# Editing a nanobody against Variovorax CusF

A methionine in one of the target's loops is the most distinctive residue of this site, with nanobody side chains gathered around it. The target is the cation efflux system protein CusF from an unclassified Variovorax, possibly just one domain of it, and the binder is a 125-residue nanobody.

Target sequence: MAEGKVESVEPDSITISHGPVPSLKWPSMTMGFSKPDANAFAEVKPGDTVRFEFKEGGPMGYELLTVQRVQPGAKQ

Starting nanobody: EVQLVESGGGLVEAGGSLRLSCVASGLTGPIAVVAWFRQVPGQEREFVSHIIVPRGRRYYADSVKGRFTISRDNAKNAMYLQMNELKPDDTAVYYCAAKIIQRIGPGEYRMEDFWGQGTQVTVSS

In silico complex, binder last:
């Protein structure tokens, strides 16, 4: 599970500026993630803060598994 | 600028061996994936092998398992493909590829893909 801010949403991908991913030893960075289909995660907009999970989406890519919008005080 | 430079291609008889090298330069951050692909003219580019750096797992296409070995030299930012028991079907242009975490500003990084220009491997029967 990672967390970041959505920079852009395109038909096939979402670009996220995310915090570190310690399990992969990744720093905070901006990268694109593919969608499982063009209608996936339609509620997600540029500027949103999200929590998300991803997997390898091919030999060179990463694919989103889950995306949840995060709002202050909404979590219980 | 990041550059990937392949070398080691050439003409070899069936059953022979070649060792391909790929050297990366211009890096401003770590490498996440290193890979070899190949392409026969008129066909789509085919995955051959990759190393996923966080754990160093190596994956091979079924067509090359047991004959090809991928390896890295982290100190030299180099990747190698040892190709043994070569077959005419292995004839292709071989491309080095990498997914690299690049610095784009103070404390800012972006993951980007880079490709070499390719090296020809020809296996005669």
């Amino acid at each position: 599970m990672a967390e970041g801010k959505v920079e852009s949403v395109e038909p096939d991908s979402i670009t996220i500026s995310h915090g570190p991913v310690p399990s992969l030893k990744w720093p905070s960075m901006t990268m694109g993630f593919s969608k499982p289909d063009a209608n996936a995660f339609a509620e997600v907009k540029p500027g949103d803060t999200v929590r998300f999970e991803f997997k390898e989406g091919g030999p060179m890519g990463y694919e989103l598994l889950t995306v949840q919008r995060v709002q202050p005080g909404a979590k219980q | 600028e990041v550059q990937l430079v392949e070398s080691g291609g050439g003409l070899v008889e069936a059953g022979g061996s070649l060792r391909l090298s790929c050297v990366a330069s211009g890096l401003t951050g770590p490498i996440a994936v290193v890979a070899w692909f190949r392409q026969v003219p008129g066909q789509e580019r085919e995955f051959v092998s990759h190393i996923i750096v966080p754990r160093g797992r190596r994956y091979y296409a079924d067509s090359v398992k047991g004959r090809f070995t991928i390896s890295r030299d982290n100190a030299k930012n180099a990747m190698y493909l040892q190709m043994n028991e070569l077959k005419p079907d292995d004839t292709a242009v071989y491309y080095c590829a990498a997914k690299i975490i690049q610095r784009i500003g103070p404390g800012e990084y972006r993951m980007e893909d880079f490709w070499g220009q390719g090296t020809q491997v020809t296996v005669s029967s």

Numbering is sequential along each chain, with no antibody scheme applied. Every structure and every effect on binding here is a computer prediction, not a measurement.

That methionine is the target's Met60, initially contacted by the binder's Val33, Phe37, Ala97 and Lys99. The binder's CDR2 reaches target Leu24, Glu56 and Pro59, while CDR3 lies along the target from Trp26 to Met31. Each mutant is compared with the template, meaning the best design so far.

## R110A

The binder's Arg110, in CDR3, only grazes target Met29 and Thr30. With alanine there, the nanobody is predicted to bind about as tightly. Ala110 grazes the same residues, so the long charged side chain seems to add little. The template stays.

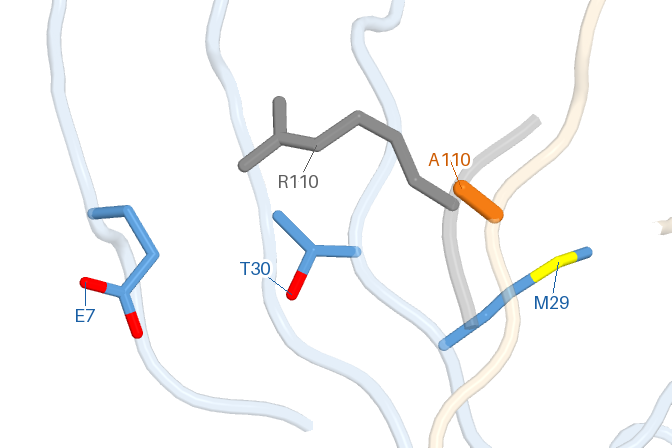
R110A near target Glu7, Met29 and Thr30, with the old side chain gray, the new one orange and target residues blue. Each close-up shows one of several predicted models, with close polar atoms joined by dashes; only those that persist from model to model count as bonds in the text.

## K99R

Lys99, in the binder's CDR3, packs against target Met60 and Tyr62 and hydrogen-bonds to the Met60 backbone. This mutant is predicted to bind far more tightly and becomes the template.

Arg99 gives up Tyr62 but bonds to the backbones of both target Gly32 and Met60. Its branched guanidinium group can span separate acceptors, which may explain the gain. Elsewhere, binder Arg110 gains a salt bridge to target Glu7, while binder Val33 and Phe37 lose contact with Met60.

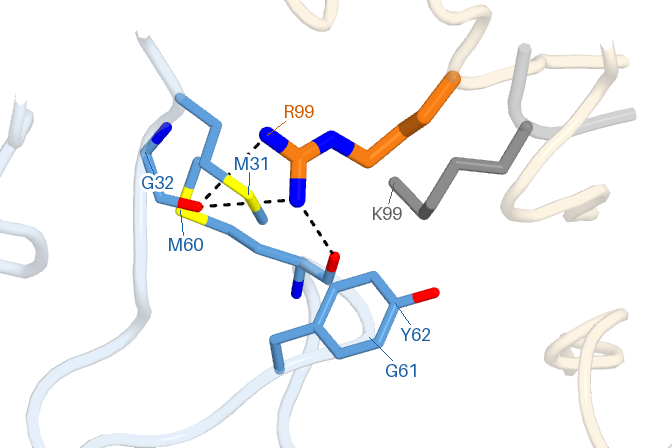
K99R with target Gly32, Met60 and Tyr62.

## I52R and E108D

The binder's Ile52, in CDR2, rests against target Glu56, Gly61 and Tyr62, while its Glu108, in CDR3, has no lasting target contact. The pair is predicted to bind more weakly and is dropped.

Arg52 forms a salt bridge with Glu56 and bonds to the target backbone at Gly58 and Gly61; Asp108 stays clear. However, binder Arg99 loses its Gly32 bond and Arg110 its salt bridge. Perhaps the arginines at 52 and 99 favor different fits around the target loop.

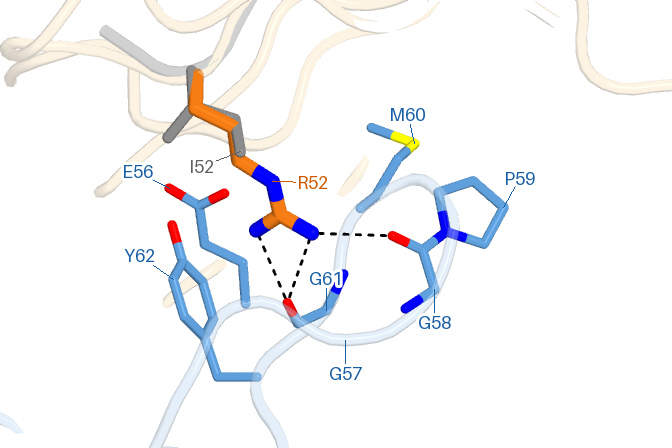
I52R with target Glu56 through Tyr62, the old binder laid onto the new pose.

## H50I

In this template, the binder's CDR2 residue His50 only brushes target Gly58, Pro59 and Gly61. Predicted binding is essentially unchanged with isoleucine, so the template stands. Ile50 also skims that loop, apparently too lightly for its hydrophobicity to help.

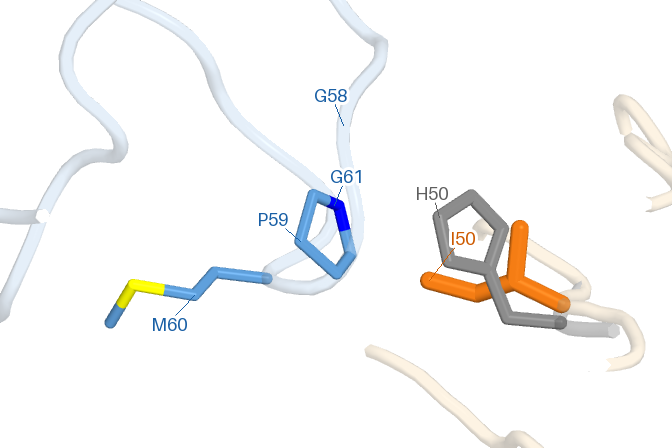
H50I beside target Gly58 through Gly61.

## H50Y and Y109N

Here binder His50 changes along with CDR3's Tyr109, which packs against target Pro27 and Met29 and pairs its backbone with Thr30. The mutant is predicted to bind far more weakly and is discarded.

No reliable complex emerges, so there are no new contacts to inspect. Tyrosine might crowd the loop at 50, or asparagine might miss the ring's packing at 109; the effects cannot be separated.

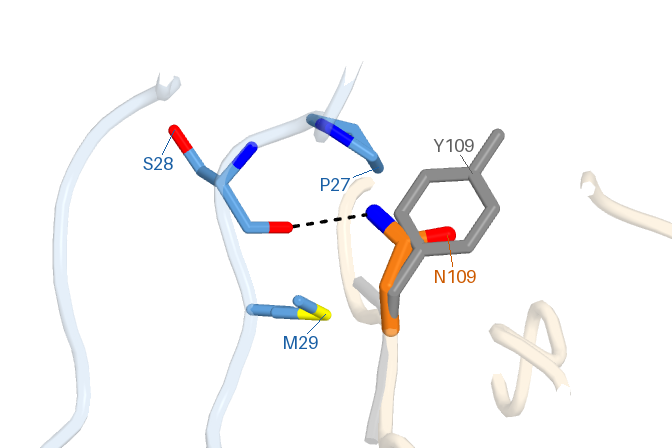
Y109N with target Pro27, Ser28 and Met29.

## M111I

The binder's Met111, in CDR3, nestles among target Trp26, Met29, Met31 and Tyr62, its backbone bonded to Thr30. Isoleucine is predicted to bind far more weakly, and methionine stays. The mutant has no convincing placement on the target. Both residues are hydrophobic, so shape is the likely problem: isoleucine branches near the backbone and lacks methionine's flexible reach.

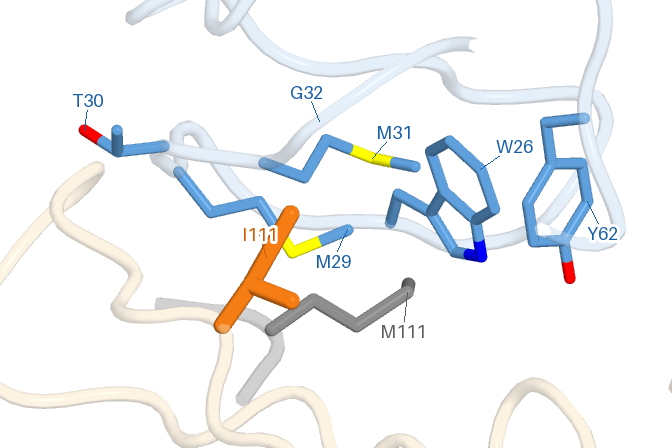
M111I among target Trp26, Met29, Met31 and Tyr62, the mutant laid onto the template's pose.

## I52R, P54D, R55Y and R99K

In the binder's CDR2, Ile52 contacts target Glu56, Gly61 and Tyr62, while Pro54 and Arg55 lightly touch Tyr62 and Glu56, respectively. Binder Arg99 holds the target's Gly32 and Met60 backbones. Together, these edits give a mutant that is predicted to bind more tightly, and all enter the template.

Arg52 salt-bridges Glu56 and bonds to the target backbone at Gly57, Gly58 and Gly61. Asp54 hydrogen-bonds to target Trp26 and Tyr62, and Tyr55 packs against Leu24, Glu56 and Tyr62. The restored Lys99 lies against Met60 and Tyr62, and binder Val33, Ala35 and Phe37 gain contact with Met60. The richer CDR2 network plausibly drives the gain, though no edit can take sole credit.

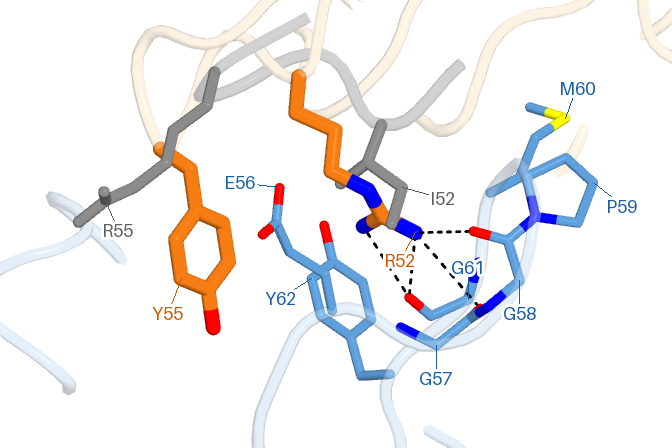
I52R and R55Y with target Glu56 through Tyr62.

## A35D

The binder's Ala35, in CDR1, now touches target Met60. With aspartate, the nanobody is predicted to bind far more weakly, so alanine remains. No trustworthy bound arrangement is found. Burying a carboxylate against a nonpolar methionine probably costs too much lost hydration.

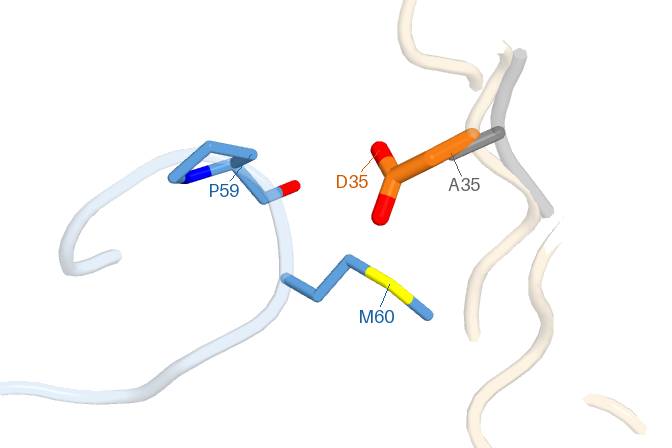
A35D near target Pro59 and Met60, the mutant laid onto the template's pose.

## Y55K

Binder Tyr55 lies across target Leu24, Glu56 and Tyr62. The lysine mutant is predicted to bind more weakly and is set aside.

The new lysine keeps only the Leu24 contact and makes no salt bridge with Glu56. Binder Asp54 loses its Trp26 bond and sits near the like-charged Glu56, suggesting that the tyrosine also helps position its neighbor.

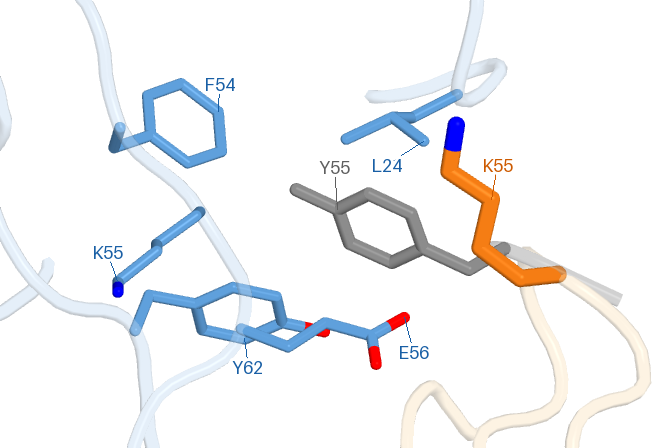
Y55K with target Leu24, Glu56 and Tyr62.

## R52I and Y55H

These edits replace binder Arg52, which grips target Glu56 and the loop glycines, and Tyr55, which covers Leu24, Glu56 and Tyr62. Again the mutant is predicted to bind more weakly, leaving the template in place.

Ile52 merely packs against Glu56. His55 hydrogen-bonds to it but leaves Leu24 and Tyr62, and binder Asp54 loses its bonds to Trp26 and Tyr62. Either edit could contribute to this thinning of the network.

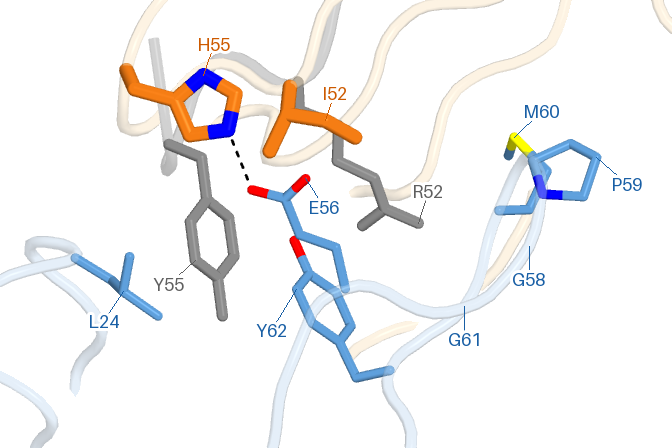
R52I and Y55H with target Leu24, Glu56, Gly58, Gly61 and Tyr62.

## I101M

The binder's Ile101, in CDR3, sits against target Trp26, Pro27 and Met29. Methionine is predicted to bind more tightly, and this mutant takes over as the template. Met101 retains Trp26 and Met29 but lets go of Pro27. The contacts alone don't explain the gain; a flexible, unbranched chain may simply fit better.

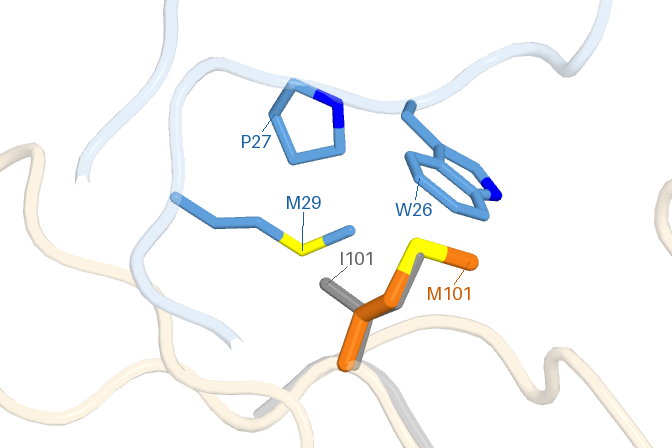
I101M with target Trp26, Pro27 and Met29.

## E108D

Binder Glu108, which makes no persistent target contact, now changes alone. The mutant is predicted to bind much as before and is not kept. Asp108 is equally detached, which suggests that I52R caused the setback when these edits were paired.

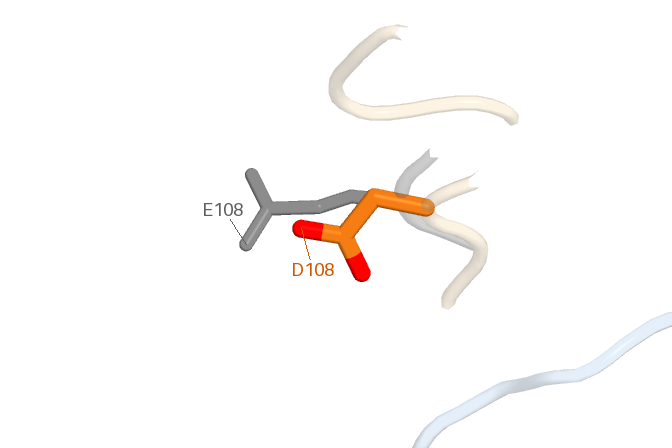
E108D, with no target residue close enough to draw.

## Y55H and K99R

Binder Tyr55 packs against target Leu24, Glu56 and Tyr62, and Lys99 against Met60 and Tyr62. This combination is predicted to bind far more weakly and is rejected.

His55 again contacts only Glu56, and binder Asp54 loses its Trp26 and Tyr62 bonds. Arg99 bonds to the Met60 backbone but not to Gly32. Its earlier benefit may depend on the original CDR2, although Y55H clouds the comparison.

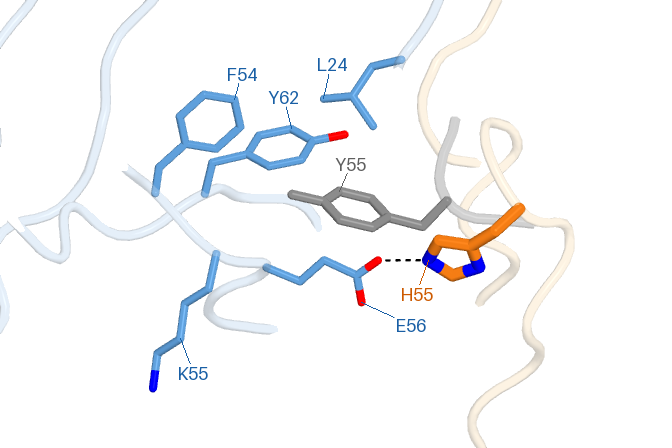
Y55H with target Leu24, Glu56 and Tyr62.

## Y55N

This edit puts a small amide where the binder's Tyr55 meets target Leu24, Glu56 and Tyr62. The resulting nanobody is predicted to bind more weakly, so tyrosine stays. Asn55 hydrogen-bonds to Glu56 but loses the packing, and binder Asp54 again parts from Trp26. A polar bond seems a poor trade for the ring's broad surface.

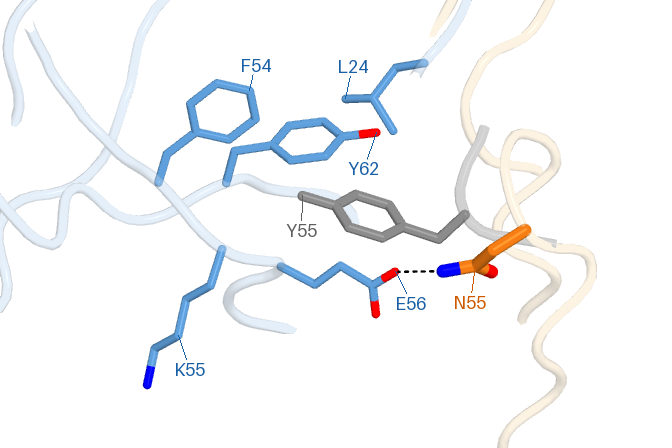
Y55N with target Leu24, Glu56 and Tyr62.

## V33I, A35L, D54K and R110N

The binder's CDR1 residues Val33 and Ala35 touch target Met60, its Asp54 bonds to Trp26 and Tyr62, and its Arg110 rests on Thr30. With all of them replaced, the nanobody is predicted to bind far more weakly, and none of the edits is kept.

The complex cannot be modelled with confidence. Larger side chains could crowd Met60, and lysine cannot accept hydrogen bonds as aspartate does, but no single cause is isolated.

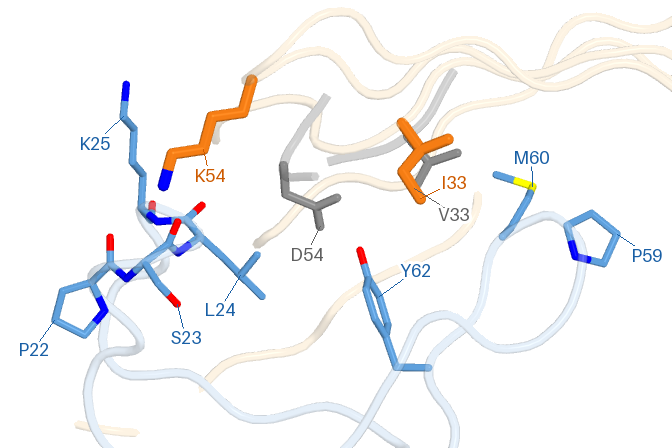
D54K and V33I near target Leu24, Met60 and Tyr62, the mutant laid onto the template's pose.

## H50N and R110V

Binder His50 now packs against target Pro59 and bonds to its backbone, while Arg110 contacts Thr30. The double mutant is predicted to bind more tightly and becomes the template.

Asn50 preserves the backbone bond with less bulk, and Val110 only skims target Met29 and Thr30. Neither adds a contact, so both the reason and the edit responsible remain uncertain.

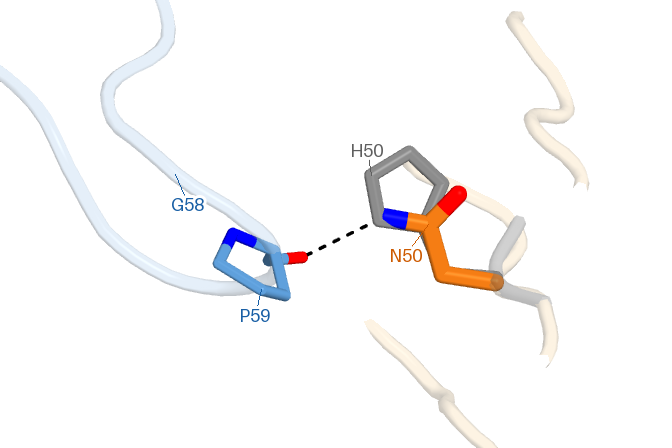
H50N beside target Gly58 and Pro59.

## R52Y

Binder Arg52 salt-bridges target Glu56, packs against Met60 and bonds to the Gly58 and Gly61 backbones. Tyrosine here is predicted to bind far more weakly, and arginine is retained.

Tyr52 packs broadly and still bonds to the loop backbone, but the salt bridge disappears and binder Asp54 loses contact with target Trp26 and Tyr62. With this CDR2, charge pairing appears to matter more than extra packing.

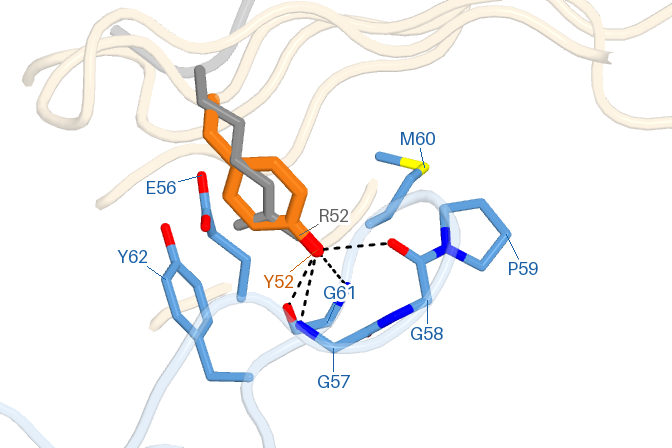
R52Y with target Glu56 through Tyr62.

## Y109H

Binder Tyr109 covers target Pro27 and Met29 and pairs its backbone with Thr30. Histidine is predicted to bind about equally well, so the template is unchanged. His109 preserves all these contacts, suggesting that a smaller ring suffices.

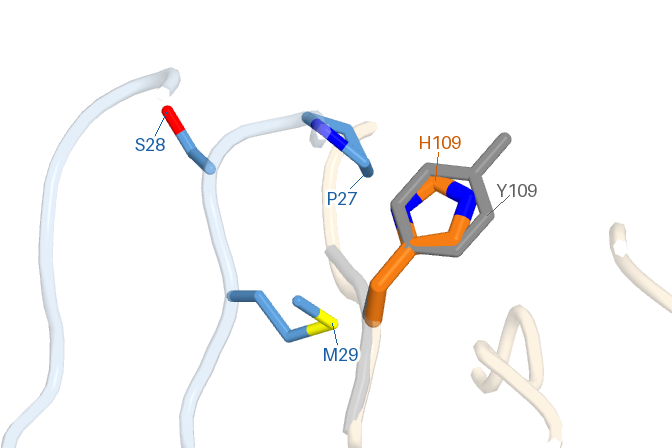
Y109H with target Pro27, Ser28 and Met29.

## M101Y

The binder's Met101 lies against target Trp26 and Met29. The tyrosine mutant is predicted to bind far more weakly and is dropped. Tyr101 keeps those contacts, reaches Pro27 and hydrogen-bonds to Trp26, so lost packing is not the explanation. The rigid ring may fit awkwardly where methionine can adapt.

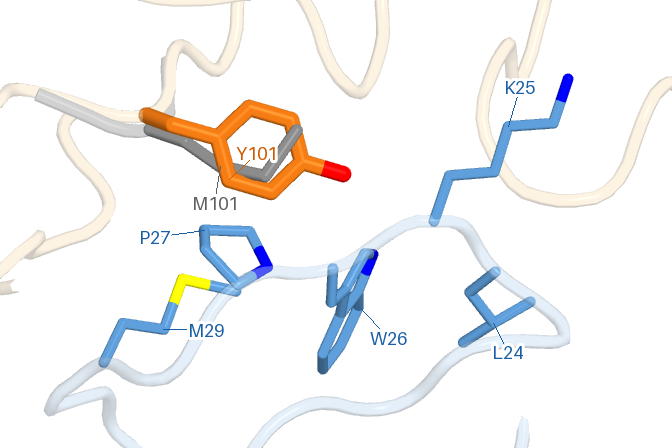
M101Y with target Leu24, Trp26, Pro27 and Met29.

## What this target wants

The best design carries H50N, I52R, P54D, R55Y, I101M and R110V, with position 99 back at lysine. Its modelled interface is confident, and it is predicted to bind far more tightly than the starting nanobody.

Final nanobody: EVQLVESGGGLVEAGGSLRLSCVASGLTGPIAVVAWFRQVPGQEREFVSNIRVDYGRRYYADSVKGRFTISRDNAKNAMYLQMNELKPDDTAVYYCAAKIMQRIGPGEYVMEDFWGQGTQVTVSS

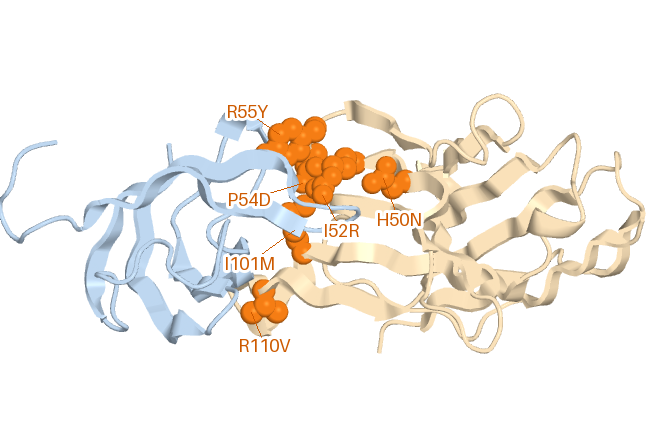
The final complex, with the target pale blue, the binder pale orange and side chains that differ from the start as orange spheres.

The predictions favor a largely nonpolar cradle for target Pro59 and Met60, built from binder Val33, Ala35, Phe37, Phe47 and Ala97, with Asn50 bonding to the Pro59 backbone. Avoid an acidic residue at 35, and be cautious about adding bulk there.

Around target Glu56 and Tyr62, they favor a cooperating set of binder residues: arginine at 52 for the salt bridge and backbone bonds, aspartate at 54 to bond with Trp26 and Tyr62, and tyrosine at 55 for packing. Binder Arg57 and Tyr59 also engage Glu56, though neither is varied here. Avoid tyrosine at 52 and smaller polar or basic replacements at 55. Lysine at 99 accompanies this set; arginine helps only in the earlier setting.

Against target Trp26 and Met29, the predictions favor flexible methionines at binder positions 101 and 111, with tyrosine or histidine at 109 and backbone pairing to target Thr30. Avoid tyrosine at 101 and isoleucine at 111. Binder positions 108 and 110 appear more forgiving.